Biochemist: The target is the tRNA threonylcarbamoyladenosine biosynthesis protein TsaE, from an unclassified Parcubacteria group bacterium.

Target sequence: MITRSPAETRAAGQAFARQLQAGDVVLLEGPLGSGKTLFVQGIAEGLGASALVTSPSFVLLQEYPLSAERVLRHLDLYRLHDPTVDLDRLGLPELLADPQAITVVEWADRMPVEALAKESRRVHVRFEHGQRENERTLDIDRPQ

Starting nanobody: EVQLVESGGGLVQAGGSLRLSCVASGITIEDHIMAWYRQPPGNERDWVATIAPDLKIYADSVKGRFTVSRDNAKNTLYLQMNSLEPEDTATYYCWDFDTNIWGQGTLVTVSS

Here is the predicted structure of the unmutated complex.
Amino acid sequence: MITRSPAETRAAGQAFARQLQAGDVVLLEGPLGSGKTLFVQGIAEGLGASALVTSPSFVLLQEYPLSAERVLRHLDLYRLHDPTVDLDRLGLPELLADPQAITVVEWADRMPVEALAKESRRVHVRFEHGQRENERTLDIDRPQ
Amino acid sequence: EVQLVESGGGLVQAGGSLRLSCVASGITIEDHIMAWYRQPPGNERDWVATIAPDLKIYADSVKGRFTVSRDNAKNTLYLQMNSLEPEDTATYYCWDFDTNIWGQGTLVTVSS
């Protein structure tokens, strides 16, 4: 799909949120400034999170309480120096396996394959810059 | 020299509580990502809890019973352990992600 403004990218996240279930892991990939964090803001709004979403790059992970004992987790792997080692040492695989969480991962191409269980529910979203300054291409791919 | 020194371990009855401390020297741990691990006798180290400036996460086996916290003024990381069970018997280690330094460990024994 193509979005033509920050507001449209955020609205795309809101619409996408309706497809998410507890236990889902959303894997965001794309260059800096491609709209990943705006999309997560939309997801958070669509799920009814009460707090303003900001990029957790400096902090690594933010949690946002949701209704019905669910939680939205926003993980940003940008800061990890050696993701294969660091992800495990920080307990992130256990967090990614939480059946009551919806987890959105920025910079997900840095995540080692073994960090997710083979049977995990995952959705890949690839972001690219479009032809115009405010255009973004979002490719949403749910593997089997 | 950067050092992490754990203390507060000991023998406690099931259902009891302990608070572990990890005092840092040679660094200031404010805003560091840090974790607690435990090594049961004859087993590998298991992740227990992670703390970052705005985040605390816990292994499922300790969630609701253990609390990680930090006192920046004392340059100290804490692990409050409540409702202890015999399965919590282990040597507990603190670890600092930013420096990749481990403490020496403190032994916790929970008797039935």

Structural biologist: All structures and binding effects here come from computation, not measurement.

Biochemist: Numbering sequentially along each chain, the first candidate takes the nanobody's Ile33 to Gly and Leu55 to Asn. What happens?

Structural biologist: Ile33, in CDR1, packs against the target's Leu60 and Leu90, and Leu55, in CDR2, against its Leu61 and Glu63. The pair is predicted to impair binding. No reliable pose emerges, perhaps because both mutations remove nonpolar surface that covers target leucines.

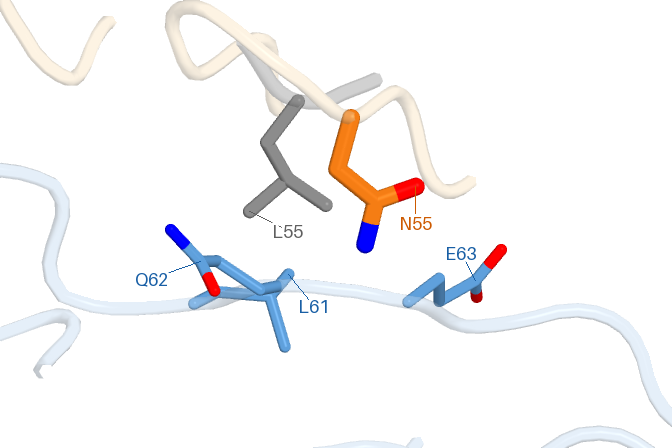
Leu55 to Asn near Leu61, Gln62 and Glu63, with the old side chain gray, the new one orange and target residues blue. Here and below, any dashes link polar atoms that lie close in one sampled model; some don't hold up in repeat predictions, and the text doesn't count them.

Biochemist: What about Ile57 to Met with Asn100 to Glu?

Structural biologist: Ile57, in CDR2, rests on the target's Leu95, while Asn100, in CDR3, hydrogen-bonds to its Arg89. This candidate is inferior by the score. Its placement is uncertain, so contacts cannot tell us which mutation matters.

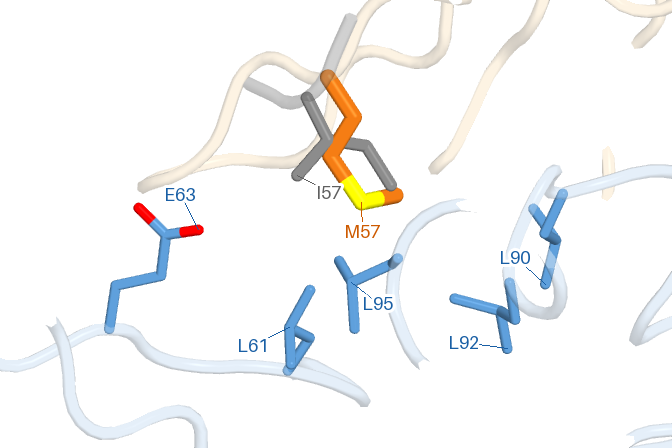
Ile57 to Met near the target's Leu61, Leu92 and Leu95.

Biochemist: And Ala59 to Arg with Phe97 to Tyr?

Structural biologist: Ala59, in CDR2, grazes the target's Glu94, and Phe97, in CDR3, packs on its Leu80, Asp86 and Leu90. Together the mutations are predicted to improve binding greatly, and they enter the baseline. Tyr97 keeps that packing and adds hydrogen bonds to the target's Asp86 and His81 backbone. Arg59 still only grazes Glu94, so the new hydroxyl is the likelier cause, though it is not tested alone.

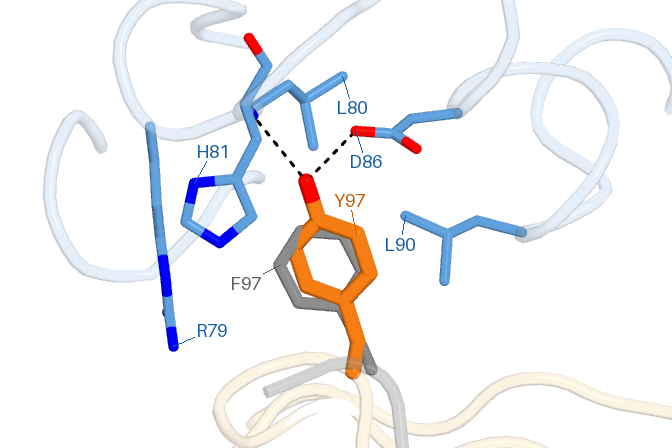
Phe97 to Tyr among the target's Leu80, His81, Asp86 and Leu90.

Biochemist: How does Ile33 to Asp with Ala52 to Trp fare?

Structural biologist: Ile33 now touches the target's Leu60, Arg79 and Leu90, while Ala52, in CDR2, just brushes its Val59. The combination is predicted to be strongly deleterious, and the model cannot place it confidently. A charge against leucines could be costly, and tryptophan may be too bulky.

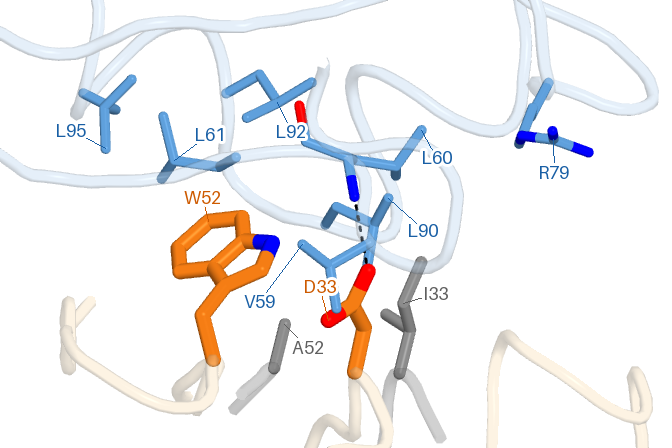
Ile33 to Asp and Ala52 to Trp near the target's Val59, Leu60, Arg79 and Leu90.

Biochemist: Suppose we take Leu55 to Phe and Trp95 to Asp.

Structural biologist: Leu55 lies against the target's Leu61, and Trp95, in CDR3, against its Arg89 and Leu90. By the model, this candidate is less likely to bind. Phe55 reaches both Leu60 and Leu61, Asp95 forms a salt bridge with Arg89, and backbone hydrogen bonds appear nearby. These gains may not repay the loss of tryptophan's broad cover over Leu90.

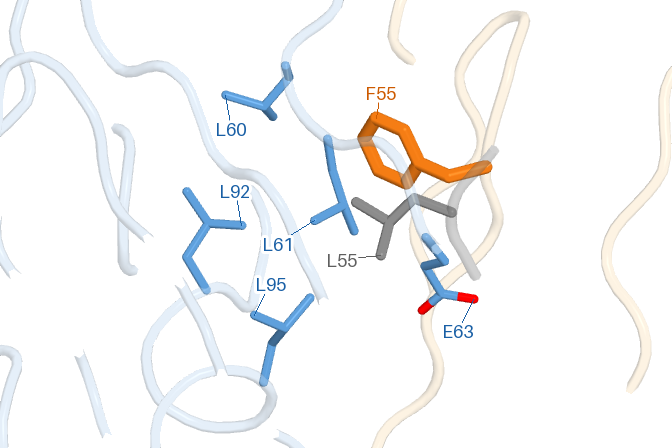
Leu55 to Phe beside the target's Leu60 and Leu61.

Biochemist: What comes of Leu55 to Ile with Lys56 to Thr?

Structural biologist: Leu55 again starts on the target's Leu61, and neighboring Lys56 has no consistent partner. The result is superior by the score and becomes the baseline. Ile55 packs on both Leu61 and Glu63, while Thr56 stays uninvolved. Isoleucine's branching may fit this target strand better, although an indirect effect of threonine is possible.

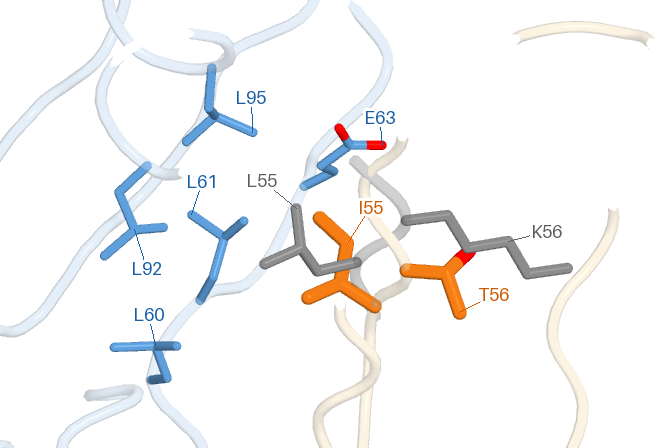
Leu55 to Ile and Lys56 to Thr near the target's Leu61 and Glu63.

Biochemist: Next, Thr50 to Trp and Tyr97 to Thr?

Structural biologist: Thr50, in CDR2, packs on the target's Leu90 and hydrogen-bonds to its backbone. Tyr97 has its hydrogen bonds and packs on the target's Leu80, His81, Asp86 and Leu90. Binding is predicted to be severely impaired. Trp50 keeps the backbone bond and reaches the target's Leu60, Leu61 and Leu92, but the nanobody's Trp47 loses Leu90, and Thr97 scarcely meets anything. Removing the tyrosine probably outweighs the added packing.

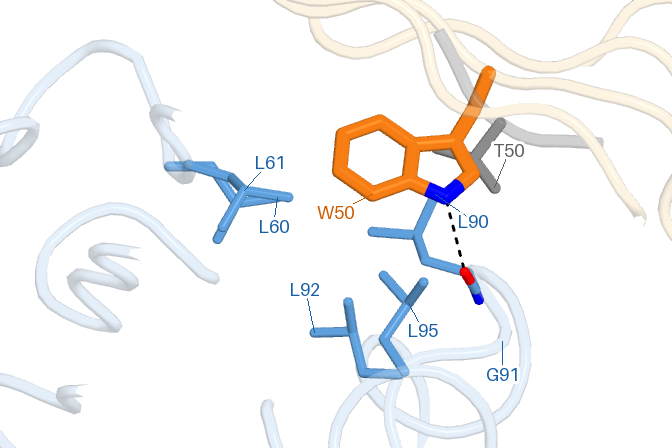
Thr50 to Trp among the target's Leu60, Leu61, Leu90 and Leu92.

Biochemist: What if Tyr97 to Asp accompanies Asn100 to Glu?

Structural biologist: Those residues supply the hydrogen bonds to the target's His81, Asp86 and Arg89. The model finds this candidate much less likely to bind and gives no dependable pose. Asp97 would remove the ring and put a negative charge near the target's Asp86. Glu100 may contribute too, since the earlier candidate carrying it is also inferior by the score.

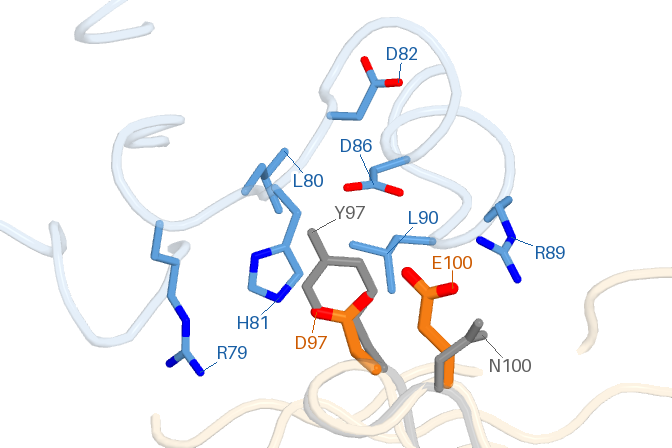
Tyr97 to Asp and Asn100 to Glu, laid onto the earlier design's pose, near the target's His81, Asp86 and Arg89.

Biochemist: How about Tyr58 to Arg and Asn100 to Asp?

Structural biologist: Tyr58, in CDR2, lightly touches the target's Glu94, and Asn100 bonds to its Arg89. The pair is predicted to be neutral, so the baseline stands. Arg58 finds no lasting contact, and Asp100 makes a salt bridge with Arg89. That may be an even trade, because charged groups pay more to shed water. Negative charge itself appears tolerable here.

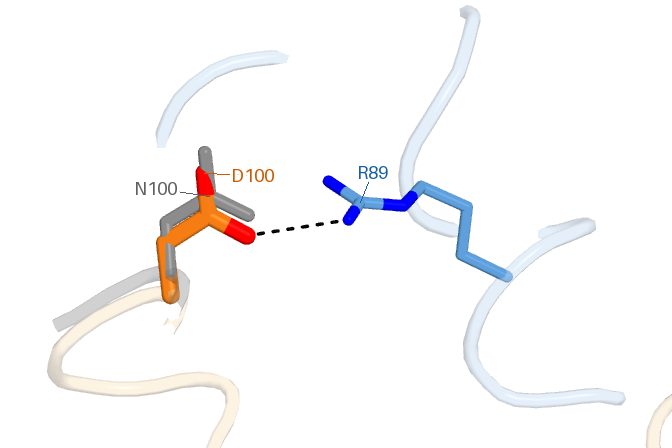
Asn100 to Asp beside the target's Arg89.

Biochemist: And Ala52 to Phe with Tyr97 to Asn?

Structural biologist: Ala52 skims the target's Val59 and Leu60, while Tyr97 sits between its Leu80, His81, Asp86 and Leu90. These mutations are predicted to be deleterious. Phe52 packs on Leu60 and Leu61, but Asn97 retains only Leu90, and the nanobody's Ile33 loses its contacts. Asparagine seems too short to replace tyrosine, and the new ring may displace Ile33.

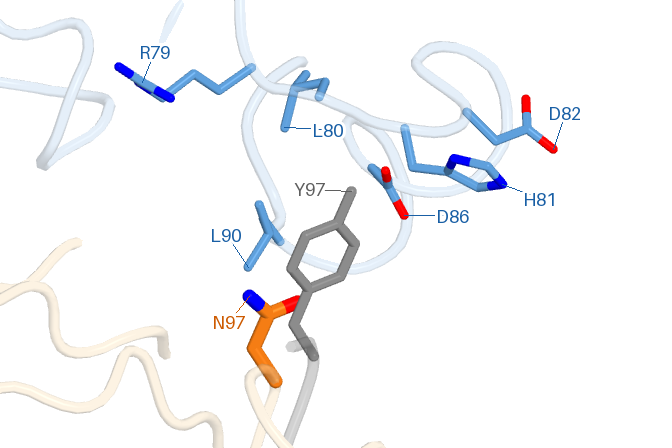
Tyr97 to Asn near the target's Leu80, His81, Asp86 and Leu90.

Biochemist: Where does Asp54 to Met with Tyr97 to Val lead?

Structural biologist: Asp54, in CDR2, hydrogen-bonds to the target's Gln62, and Tyr97 to its His81 and Asp86. By the score this candidate is far inferior, with no trustworthy pose. Neither new side chain can replace those bonds, and valine lacks the ring's reach, so either loss could contribute.

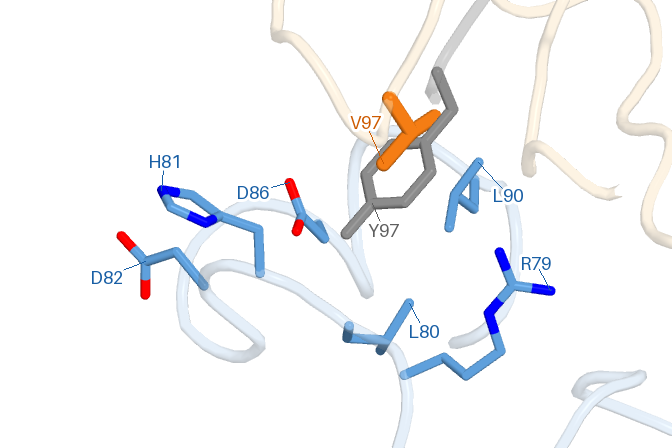
Tyr97 to Val near the target's Leu80, His81 and Asp86.

Biochemist: Consider Ile33 to Phe and Asp98 to Leu.

Structural biologist: Ile33 packs on the target's Leu60, Arg79 and Leu90, and Asp98, in CDR3, forms a salt bridge with that arginine. A large impairment of binding is predicted. Phe33 exchanges Arg79 for Leu61, Leu98 has no stable partner, and the nanobody's Pro53 comes off the target's Val59. The larger ring may shift the neighboring loop, but I cannot separate that from the mutation at 98.

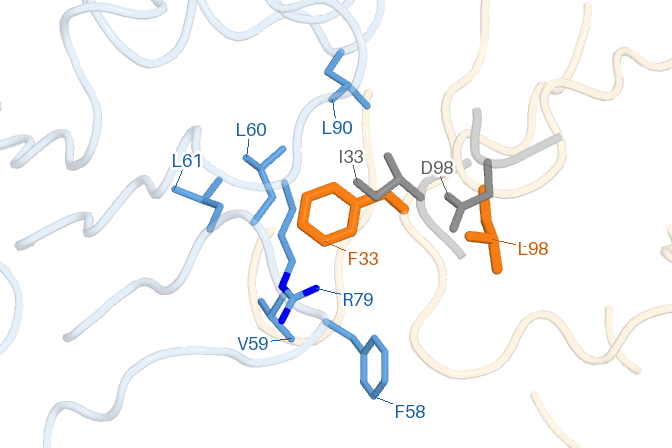
Ile33 to Phe and Asp98 to Leu near the target's Leu60, Leu61, Arg79 and Leu90.

Biochemist: What does Ala52 to Val with Tyr58 to Arg do?

Structural biologist: Both old residues make only glancing contact, Ala52 with the target's Val59 and Leu60, and Tyr58 with its Glu94. The pair is predicted to be beneficial and joins the baseline. Val52 packs on Leu60, and the nanobody's Ile55 gains the target's Gln62, although framework Tyr37 stops packing on Arg89. Arg58 again has no steady partner, so I suspect valine helps by filling a small gap without crowding it.

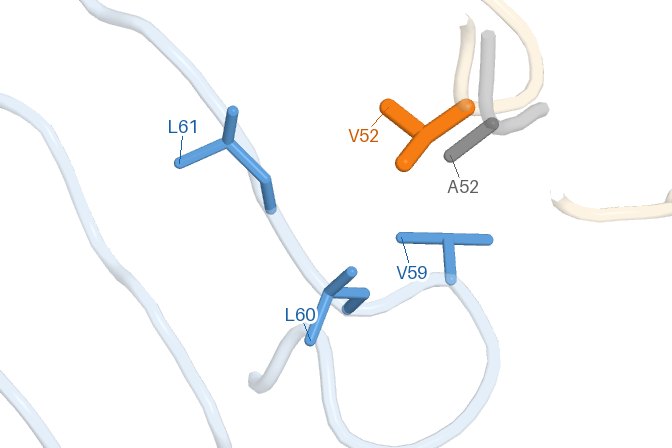
Ala52 to Val beside the target's Val59, Leu60 and Leu61.

Biochemist: Then Tyr97 to Glu and Asp98 to Glu?

Structural biologist: Tyr97 engages the target's Leu80, His81, Asp86 and Leu90, and Asp98 pairs with its Arg79. This candidate is far less likely to bind, by the model, and no convincing pose is found. Glu98 preserves the charge, so suspicion falls on Glu97, which loses the ring and could repel Asp86.

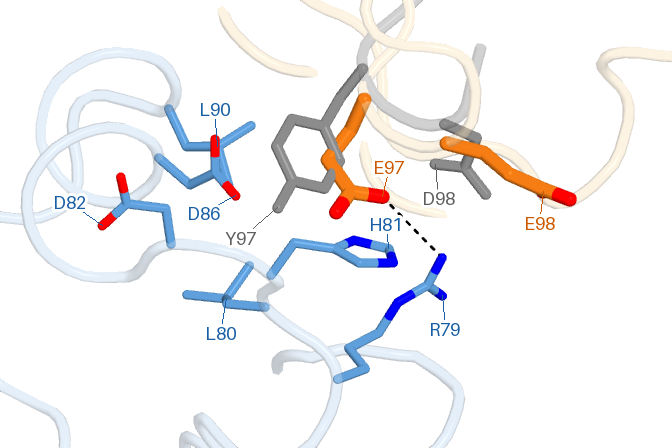
Tyr97 to Glu and Asp98 to Glu near the target's Arg79, His81 and Asp86.

Biochemist: And Asp98 to Lys with Asn100 to Asp?

Structural biologist: Asp98 has its salt bridge to the target's Arg79, and Asn100 its hydrogen bond to Arg89. The score is essentially unchanged, and the baseline is kept. Lys98 makes no persistent contact, Asp100 pairs with Arg89, and the nanobody's Ile33 loses Arg79 and Leu90. The Arg79 bridge therefore looks dispensable, unless the new one compensates.

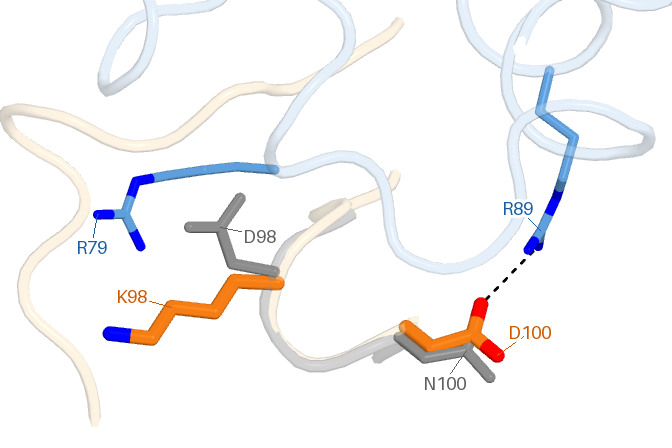
Asp98 to Lys and Asn100 to Asp near the target's Arg79 and Arg89.

Biochemist: Which design is best overall?

Structural biologist: The one carrying Ala52 to Val, Leu55 to Ile, Lys56 to Thr, Tyr58 to Arg, Ala59 to Arg and Phe97 to Tyr. It is far superior to the start by the score, with a moderately confident predicted interface.

Final nanobody: EVQLVESGGGLVQAGGSLRLSCVASGITIEDHIMAWYRQPPGNERDWVATIVPDITIRRDSVKGRFTVSRDNAKNTLYLQMNSLEPEDTATYYCWDYDTNIWGQGTLVTVSS

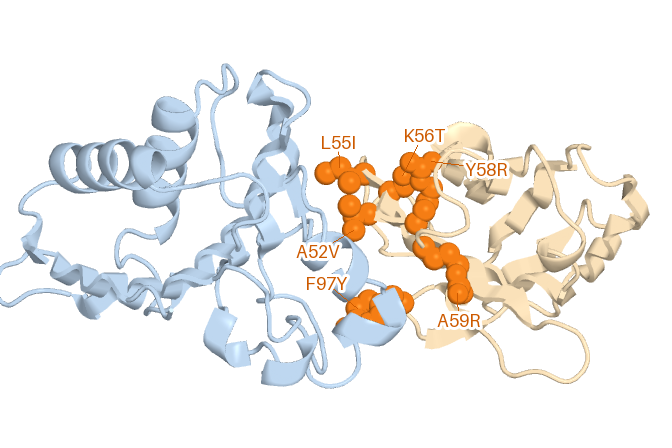
The final complex, with the target pale blue, the nanobody pale orange and side chains that differ from the start as orange spheres.

Biochemist: So what does this target want from a binder?

Structural biologist: The predictions favor tyrosine at nanobody position 97, offering a ring to the target's Leu80 and Leu90 and hydrogen bonds to its His81 backbone and Asp86. They favor medium, branched nonpolar side chains at 33, 52, 55 and 57, over the target's Leu60, Leu61 and Leu95. The nanobody's Trp47 and Thr50 hold Leu90, while its Tyr37, Trp95 and Asn100 surround Arg89. Positions 98 and 100 seem more permissive, with aspartate tolerated at 100.

The predictions disfavor small or acidic residues at 97, glycine or aspartate at 33, glutamate at 100, and added aromatic bulk at 33, 50, 52 or 55. Because every mutation comes paired with another, these preferences remain inferences, but snug packing appears to count for more here than extra bulk or salt bridges.